The target is a STAS domain-containing protein from Paenibacillaceae.

Target sequence: MCFEIQESDHQIILILTGFISVNEATSIRQKLFPLLQQRFHSITFQLGNVTEMDSSGLGLMLAVQKIAADYNASITYTNVSEPLKARLHMAGISL

Starting binder sequence: NKLSKKEEKKLKKLLKKGAKKFKKQTKQQYKDIKFFVPDLTKEQTVRSLIAAAASYLERAAGGNDSDFVNKLVIELVEELRDDITEVVEEMEQ

The predicted pose of the binder on its target:
């Protein structure tokens, strides 16, 4: 309910909704990371419905950023609110 | 956006209490991040915890976006930076 993963042709779309805490981040990791272990070209975070993230949500996003860099895959963030954008910038995630 | 002096005192208390609470949780927050990215550099780990602190304090203010709250959150995060860095250095030994 807090996320949806769409994968097609080595392109991944992750749609996040609500508060991304440890339980949500763990579930996302379990379903997303097997897809990232294969060669992928891009991942898009759709964040328009995200209300909040804690350290687990930030950790998940940092993990995906690192994996994307390792595969030279593109990473994109859409519909990011200004408060969330500021947090991501503080964590070292460029938007 | 304009806060009374009484409202400012209440929010200041809430934010300072939040900063003390986050300081006590720093080791757990470190473990949460390292669970997802065990090979983050020390610098990246510190930056992530600072971002988590800012998020935590904004939540403690109940979403208040006044200039007073925003300035105080920045001040408290800067005060927490040294504590966060110290915890990360200790945990990374």
């Amino acid at each position: 309910m807090c996320f949806e993963i769409q994968e097609s042709d080595h392109q991944i779309i992750l749609i996040l909704t609500g508060f991304i805490s440890v339980n949500e981040a763990t579930s996302i990791r379990q379903k997303l990371f097997p897809l990232l272990q294969q060669r992928f070209h891009s991942i898009t975070f759709q964040l328009g419905n995200v209300t909040e993230m804690d350290s687990s949500g930030l950790g998940l996003m940092l993990a995906v950023q690192k994996i994307a860099a390792d595969y030279n895959a593109s990473i994109t963030y859409t519909n990011v609110s200004e408060p969330l954008k500021a947090r991501l910038h503080m964590a070292g995630i460029s938007l | 956006n304009k806060l009374s002096k009484k409202e400012e005192k209440k929010l200041k208390k809430l934010l300072k209490k939040g900063a003390k609470k986050f300081k006590k949780q720093t080791k757990q927050q470190y473990k949460d991040i390292k669970f997802f990215v065990p090979d983050l550099t020390k610098e990246q780990t510190v930056r992530s915890l600072i971002a988590a602190a800012a998020s935590y304090l904004e939540r403690a203010a109940g979403g208040n976006d006044s200039d007073f709250v925003n300035k105080l959150v920045i001040e408290l995060v800067e005060e927490l930076r040294d504590d966060i860095t110290e915890v990360v250095e200790e945990m990374e030994q």

All structures and rankings here are computed predictions, and none has been checked by experiment.

## Variant 1: S55R/E58D

In the binder's second helix, S55 hydrogen-bonds to the backbone of target M53 and rests against target R87, while E58 forms a salt bridge with that arginine. What happens with S55R/E58D?

The pair is strongly disfavored by the calculation, and the starting design remains the running best. No reliable bound arrangement emerges. Arginine may be too large for the serine's place, although this variant cannot separate the two substitutions.

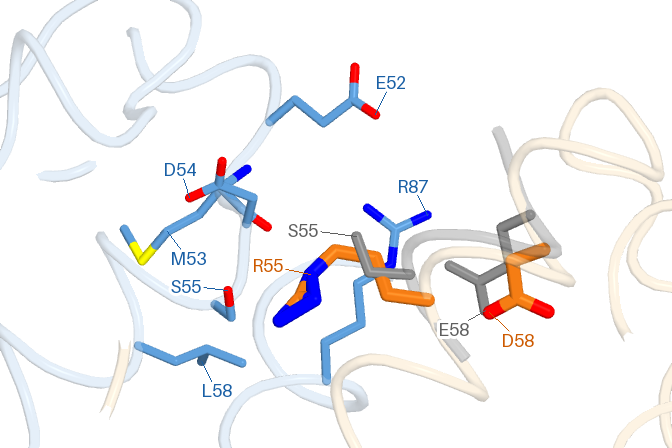
S55R/E58D near target E52, M53 and R87, with old side chains in gray, new ones in orange and target residues in blue. These views use one predicted model apiece and draw its polar contacts as dashes; the text counts only contacts that most of the models share.

## Variant 2: V37A

Binder V37, in the loop after the first helix, lies against target L62 and A63. How does trimming it with V37A affect the design?

It ranks far better and becomes the running best. A37 sits against target G59 and A63, and binder L40 now reaches target L62, though binder D39 loses its salt bridge to target K66. A methyl group probably lets the loop settle closer to these small residues of the target helix.

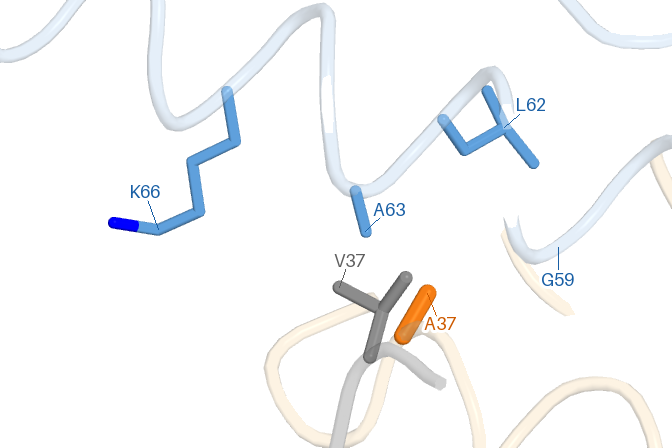
V37A beside target G59, L62, A63 and K66.

## Variant 3: A52H

Binder A52, in the second helix, touches target S55. Does the larger, polar ring introduced by A52H suit this neighbor?

The substitution is predicted to be deleterious and is dropped. H52 hydrogen-bonds to the side chain and backbone of target S55 and contacts target D54, but binder R59 loses touch with target F19. Making room for the ring may cost more than the new bonds return.

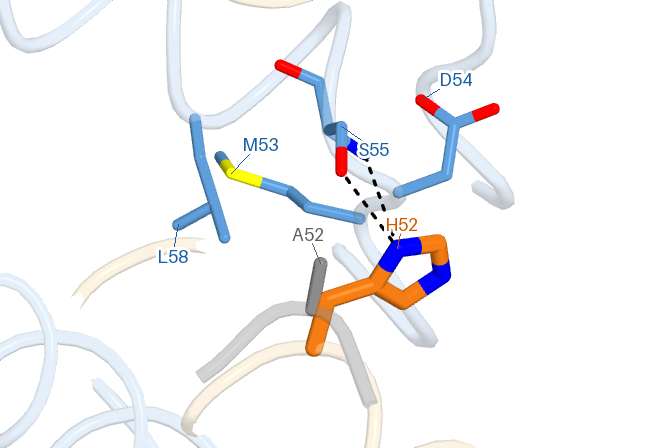
A52H with target M53, D54, S55 and L58.

## Variant 4: Q29L/A37L

Binder Q29, in the first helix, hydrogen-bonds to target S55, and binder A37 faces target G59 and A63. What does Q29L/A37L do by placing leucine at both sites?

The variant ranks far worse and is set aside. The calculation cannot place the binder with confidence. Leucine cannot make glutamine's side-chain hydrogen bond and may crowd the loop at position 37, so either change could be responsible.

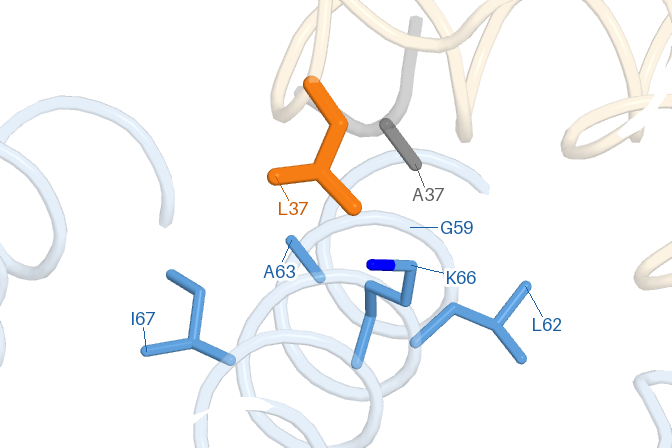
A37L near target G59, L62, A63 and K66.

## Variant 5: S48V

Binder S48, in the second helix, only grazes target L58, L62 and A91. How does S48V, which brings a small, branched hydrocarbon, fare here?

It is favored by the calculation and joins V37A in the running best. V48 makes firmer contact with target L58 and L62. This hydrophobic patch offers a hydroxyl little to bond with, which likely explains the preference for valine.

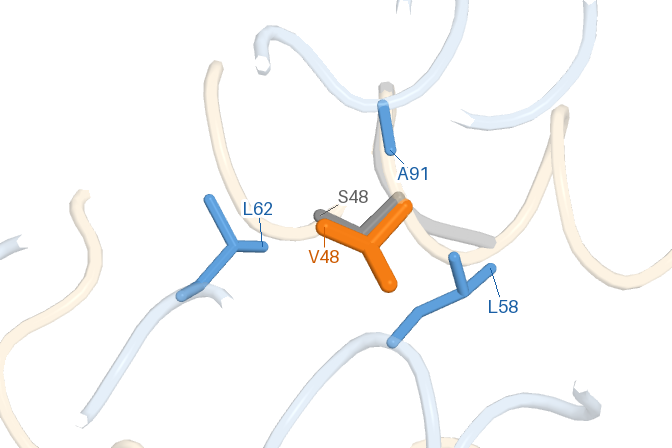
S48V facing target L58, L62 and A91.

## Variant 6: R47F

From the second helix, binder R47 hydrogen-bonds to the backbone of target H89 and M90 and leans on A91. What follows when R47F puts an aromatic ring there?

The design ranks far worse, so arginine stays. F47 only brushes target M90, and a new backbone hydrogen bond from binder Q29 to target S55 does not compensate. The backbone carbonyls at this end of the target helix seem to need a donor, which phenylalanine lacks.

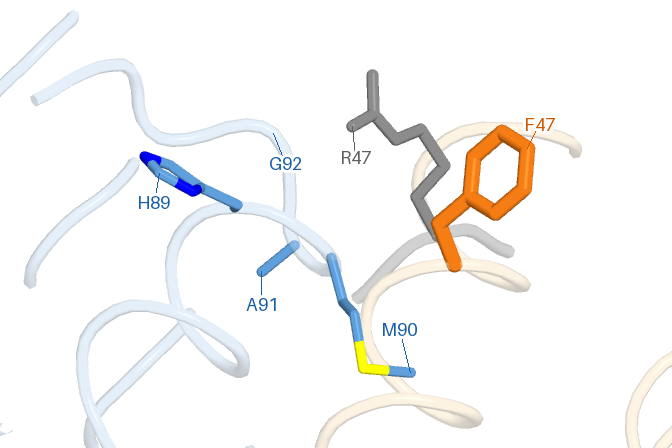
R47F alongside target H89, M90, A91 and G92.

## Variant 7: E58D

Binder E58 pairs with target R87. Taken alone, does shortening this acid with E58D matter?

The change is predicted to be neutral, and the running best keeps E58. D58 preserves the salt bridge, though it lies near the like charge of target E52. This points to S55R as the likelier source of trouble in variant 1.

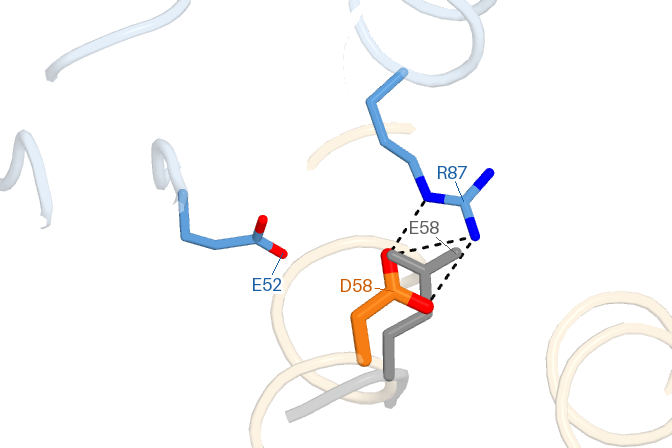
E58D with target E52 and R87.

## Variant 8: D32P/D39Y

Binder D32, in the first helix, lightly touches target S55 and S56, while D39 in the binder's loop rests on target K66. What comes of replacing both acids through D32P/D39Y?

The combination is disfavored and is not kept. P32 meets target V22, and Y39 spreads over target F33, A63, K66 and I67. However, binder Q29 loses its hydrogen bond and contact with target S55, and binder F36 leaves target T26. Proline may distort the first helix, but its effect is not isolated here.

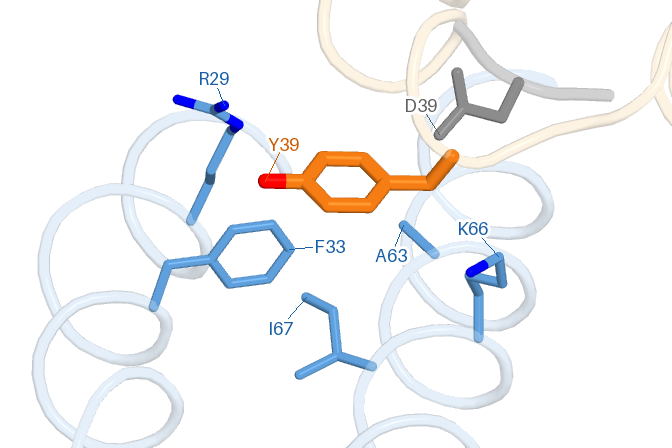
D39Y near target F33, A63, K66 and I67.

## Variant 9: S55Q

In the running best, binder S55 hydrogen-bonds to target E52 and the backbone of target M53. S55Q keeps the position polar but lengthens it, so how does the ranking respond?

The variant ranks far worse, and serine is retained. Q55 lies against target E52 and R87 but makes neither hydrogen bond. Together with S55R, this suggests that the site calls for the short reach of a serine hydroxyl.

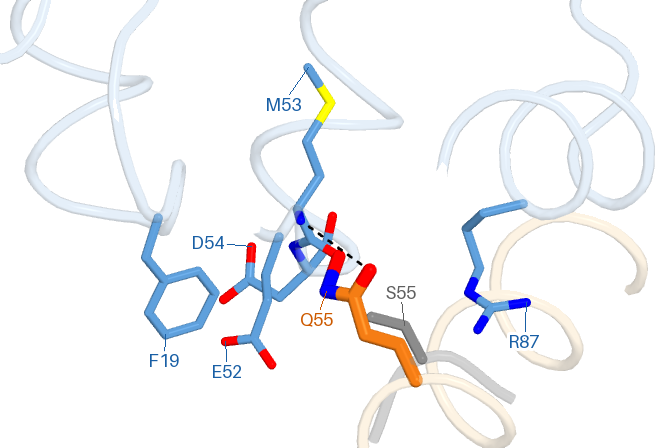
Binder S55Q beside target E52, M53, D54 and R87.

## Variant 10: Q29Y

Binder Q29 both touches target S55 and hydrogen-bonds to it. What is the effect of exchanging its amide for a phenol ring with Q29Y?

The ranking is about the same, and Q29 stays in the running best. Y29 keeps the contact with target S55 without the hydrogen bond. That bond therefore appears dispensable, at least when a ring covers the same spot.

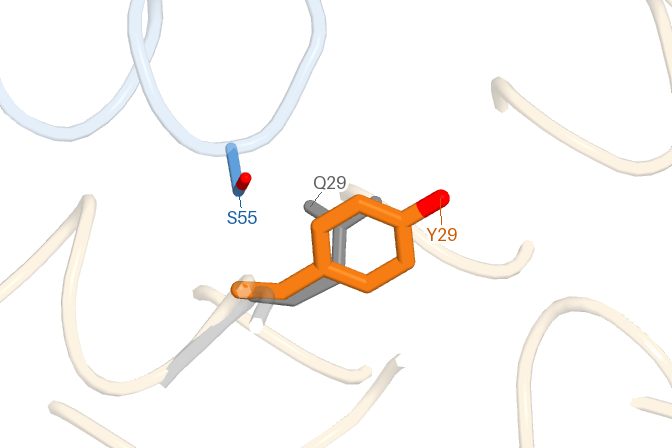
Q29Y next to target S55.

## Variant 11: Q29Y/V48F

Binder Q29 bonds to target S55, and binder V48 sits against target L58 and L62. How do two aromatic residues, introduced by Q29Y/V48F, compare?

They are predicted to be strongly deleterious and are discarded. No dependable model of the complex results. Since Q29Y alone is neutral, suspicion falls on V48F, whose ring is probably too bulky for the space beside the two leucines.

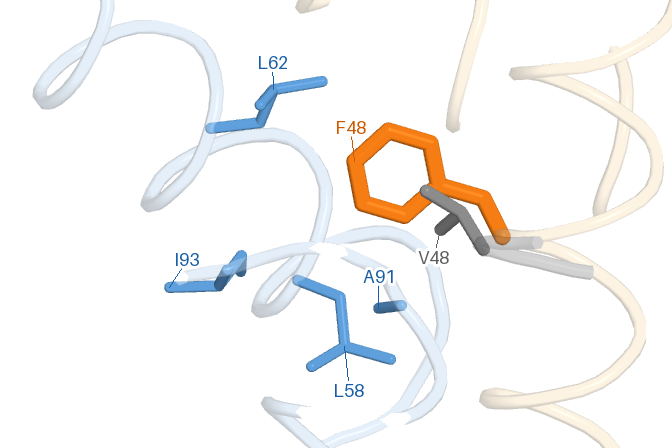
V48F near target L58, L62, A91 and I93.

## Variant 12: A37G

Binder A37 now rests on target G59. What happens when A37G removes its methyl group?

The calculation strongly disfavors it, so alanine remains. G37 only skims target A63, while binder F36 loses contact with target G59 and binder V48 with target L62. Glycine likely leaves a gap and loosens the loop. With valine also ranking below alanine, a single methyl seems the best fit among those tried.

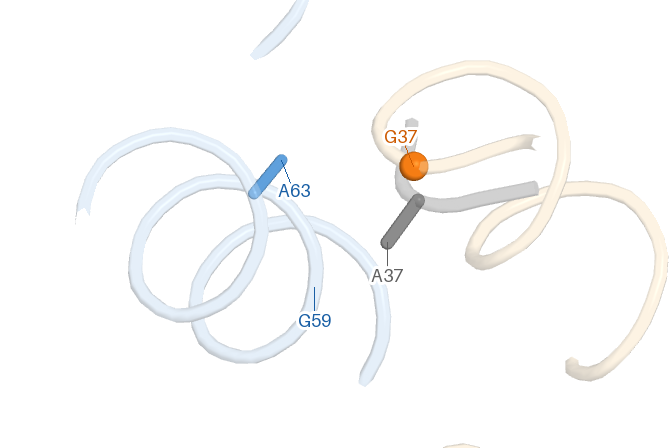
A37G opposite target G59 and A63.

## Variant 13: V48E

Binder V48 contacts the side chains of target L58 and L62. How does the interface respond to the carboxylate of V48E?

This variant ranks far worse and is not carried forward. The binder has no well-defined position on the target, so contacts offer no explanation. A plausible cause is the cost of stripping water from a charge and burying it among leucines.

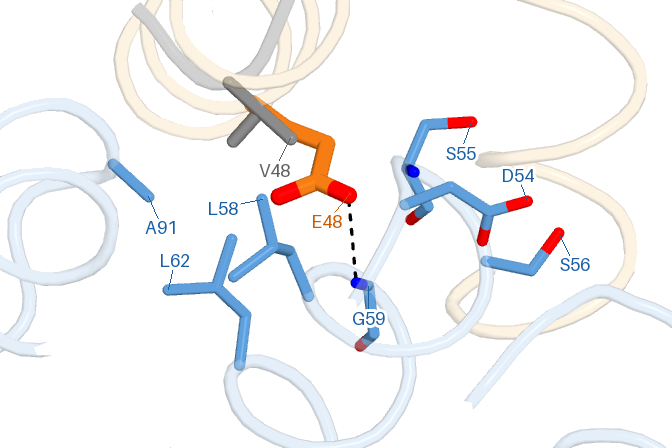
V48E with target S55, L58, G59, L62 and A91.

## Variant 14: D32N/E58K

Binder D32 sits at the fringe of target S55 and S56, and binder E58 forms the salt bridge to target R87. What results when D32N/E58K neutralizes one charge and reverses the other?

The pair is predicted to be beneficial, and both substitutions enter the running best. N32 hydrogen-bonds to target S55, while K58 makes only glancing contact with target E52 and R87. Binder R47 gains contact with target G92 and binder S55 with target R87, though binder R59 loses a salt bridge to target E52. Neither substitution can claim the gain alone, but the bridge to R87 appears unnecessary.

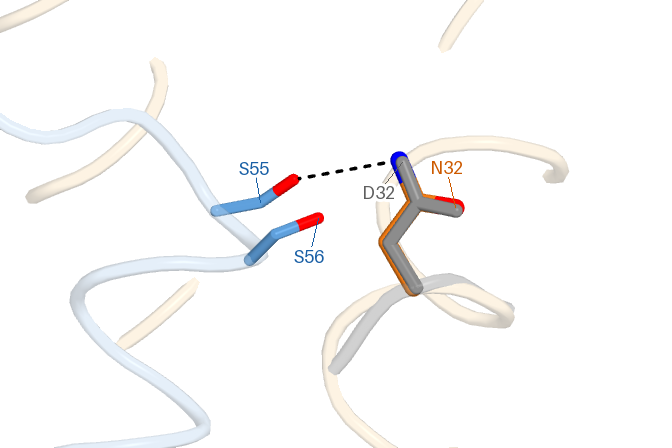
D32N beside target S55 and S56.

## Variant 15: I33P

Binder I33, in the first helix, leans against target S55. What does I33P do at this position?

It ranks far worse, leaving the running best unchanged. P33 has no stable contact with the target. Binder Q29 and N32 lose, respectively, their packing and hydrogen bond with target S55, and binder F36 parts from target G59. Proline lacks a backbone amide hydrogen and probably disturbs the helix that positions these neighbors.

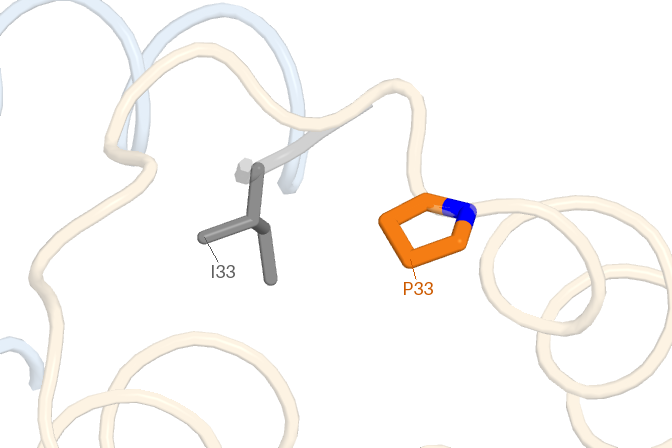
I33P, with the previous binder superimposed on the new pose.

## Variant 16: K58I/R59Y

In the binder's second helix, K58 lies loosely near target E52 and R87, and R59 rests against target F19 and E52. How does trading both positive charges away with K58I/R59Y turn out?

The pair is strongly disfavored and is left behind. I58 contacts target E52 and Y59 contacts target F19, while binder N32 loses its bond to target S55 and binder V48 its contact with target L62. The acidic E52 may prefer positive neighbors, though the two substitutions cannot be judged separately.

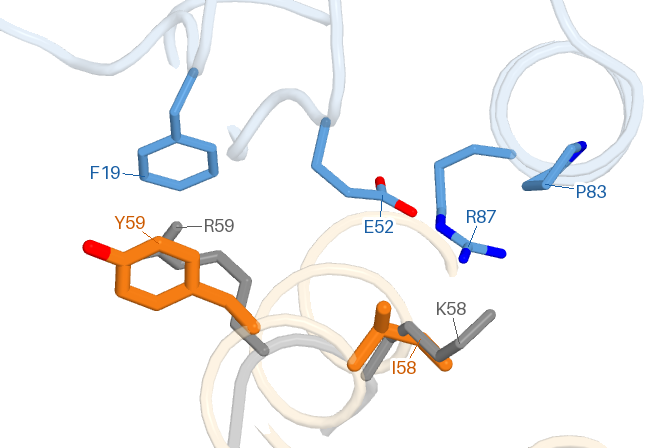
K58I/R59Y near target F19, E52, P83 and R87.

## Variant 17: I33A

Binder I33 still lays its branched side chain against target S55. What changes when I33A cuts it down to a methyl group?

The variant ranks better and becomes the running best. A33 hardly reaches target S55 and G59, but binder Q29 gains backbone-mediated hydrogen bonds with target S55, and binder V48 now touches that serine too. The binder gives up the N32 bond to target S55, the R47 contact with target G92 and the V48 contact with target L62. Alanine, unlike proline, supports a helix, and its small size may let its neighbors close in.

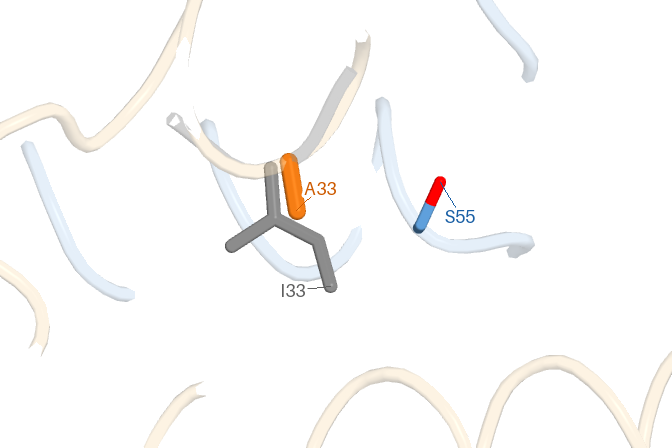
I33A next to target S55.

## What this target wants

The best design overall carries D32N/I33A/V37A/S48V/E58K and ranks far better than the start, with a confidently predicted interface.

Its sequence is: NKLSKKEEKKLKKLLKKGAKKFKKQTKQQYKNAKFFAPDLTKEQTVRVLIAAAASYLKRAAGGNDSDFVNKLVIELVEELRDDITEVVEEMEQ

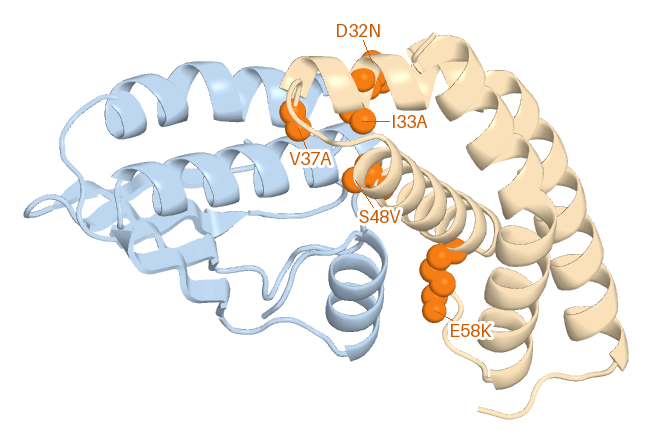
The whole final complex, with the target in pale blue, the binder in pale orange and side chains that differ from the start as orange spheres.

The predictions favor small, nonpolar side chains facing the target helix that runs from S55 to K66: alanine at binder positions 33 and 37, and valine at 48. Beside them, binder F36 covers target A25, T26, R29, S56, G59 and L60, and binder L40 covers target L62. Binder I50, A51 and A54 gather around target M90. These five residues are never varied, so their importance rests on modelled contacts alone.

Two polar binder residues appear to anchor the interface: R47, donating hydrogen bonds to the backbone of target H89 and M90, and the short S55, bonding to target E52 and M53. Binder N32 and K58 are favored as a pair, with R59 kept against target F19 and E52. Binder position 29 accepts glutamine or tyrosine, and position 52 does better with alanine than histidine.

In the binder, the calculations argue against extra bulk at 37, 48 and 55, a negative charge at 48, glycine at 37, proline in the first helix near the target, phenylalanine at 47, and removing the positive charges at 58 and 59 together. A close fit appears to matter more to this target than additional contacts or salt bridges.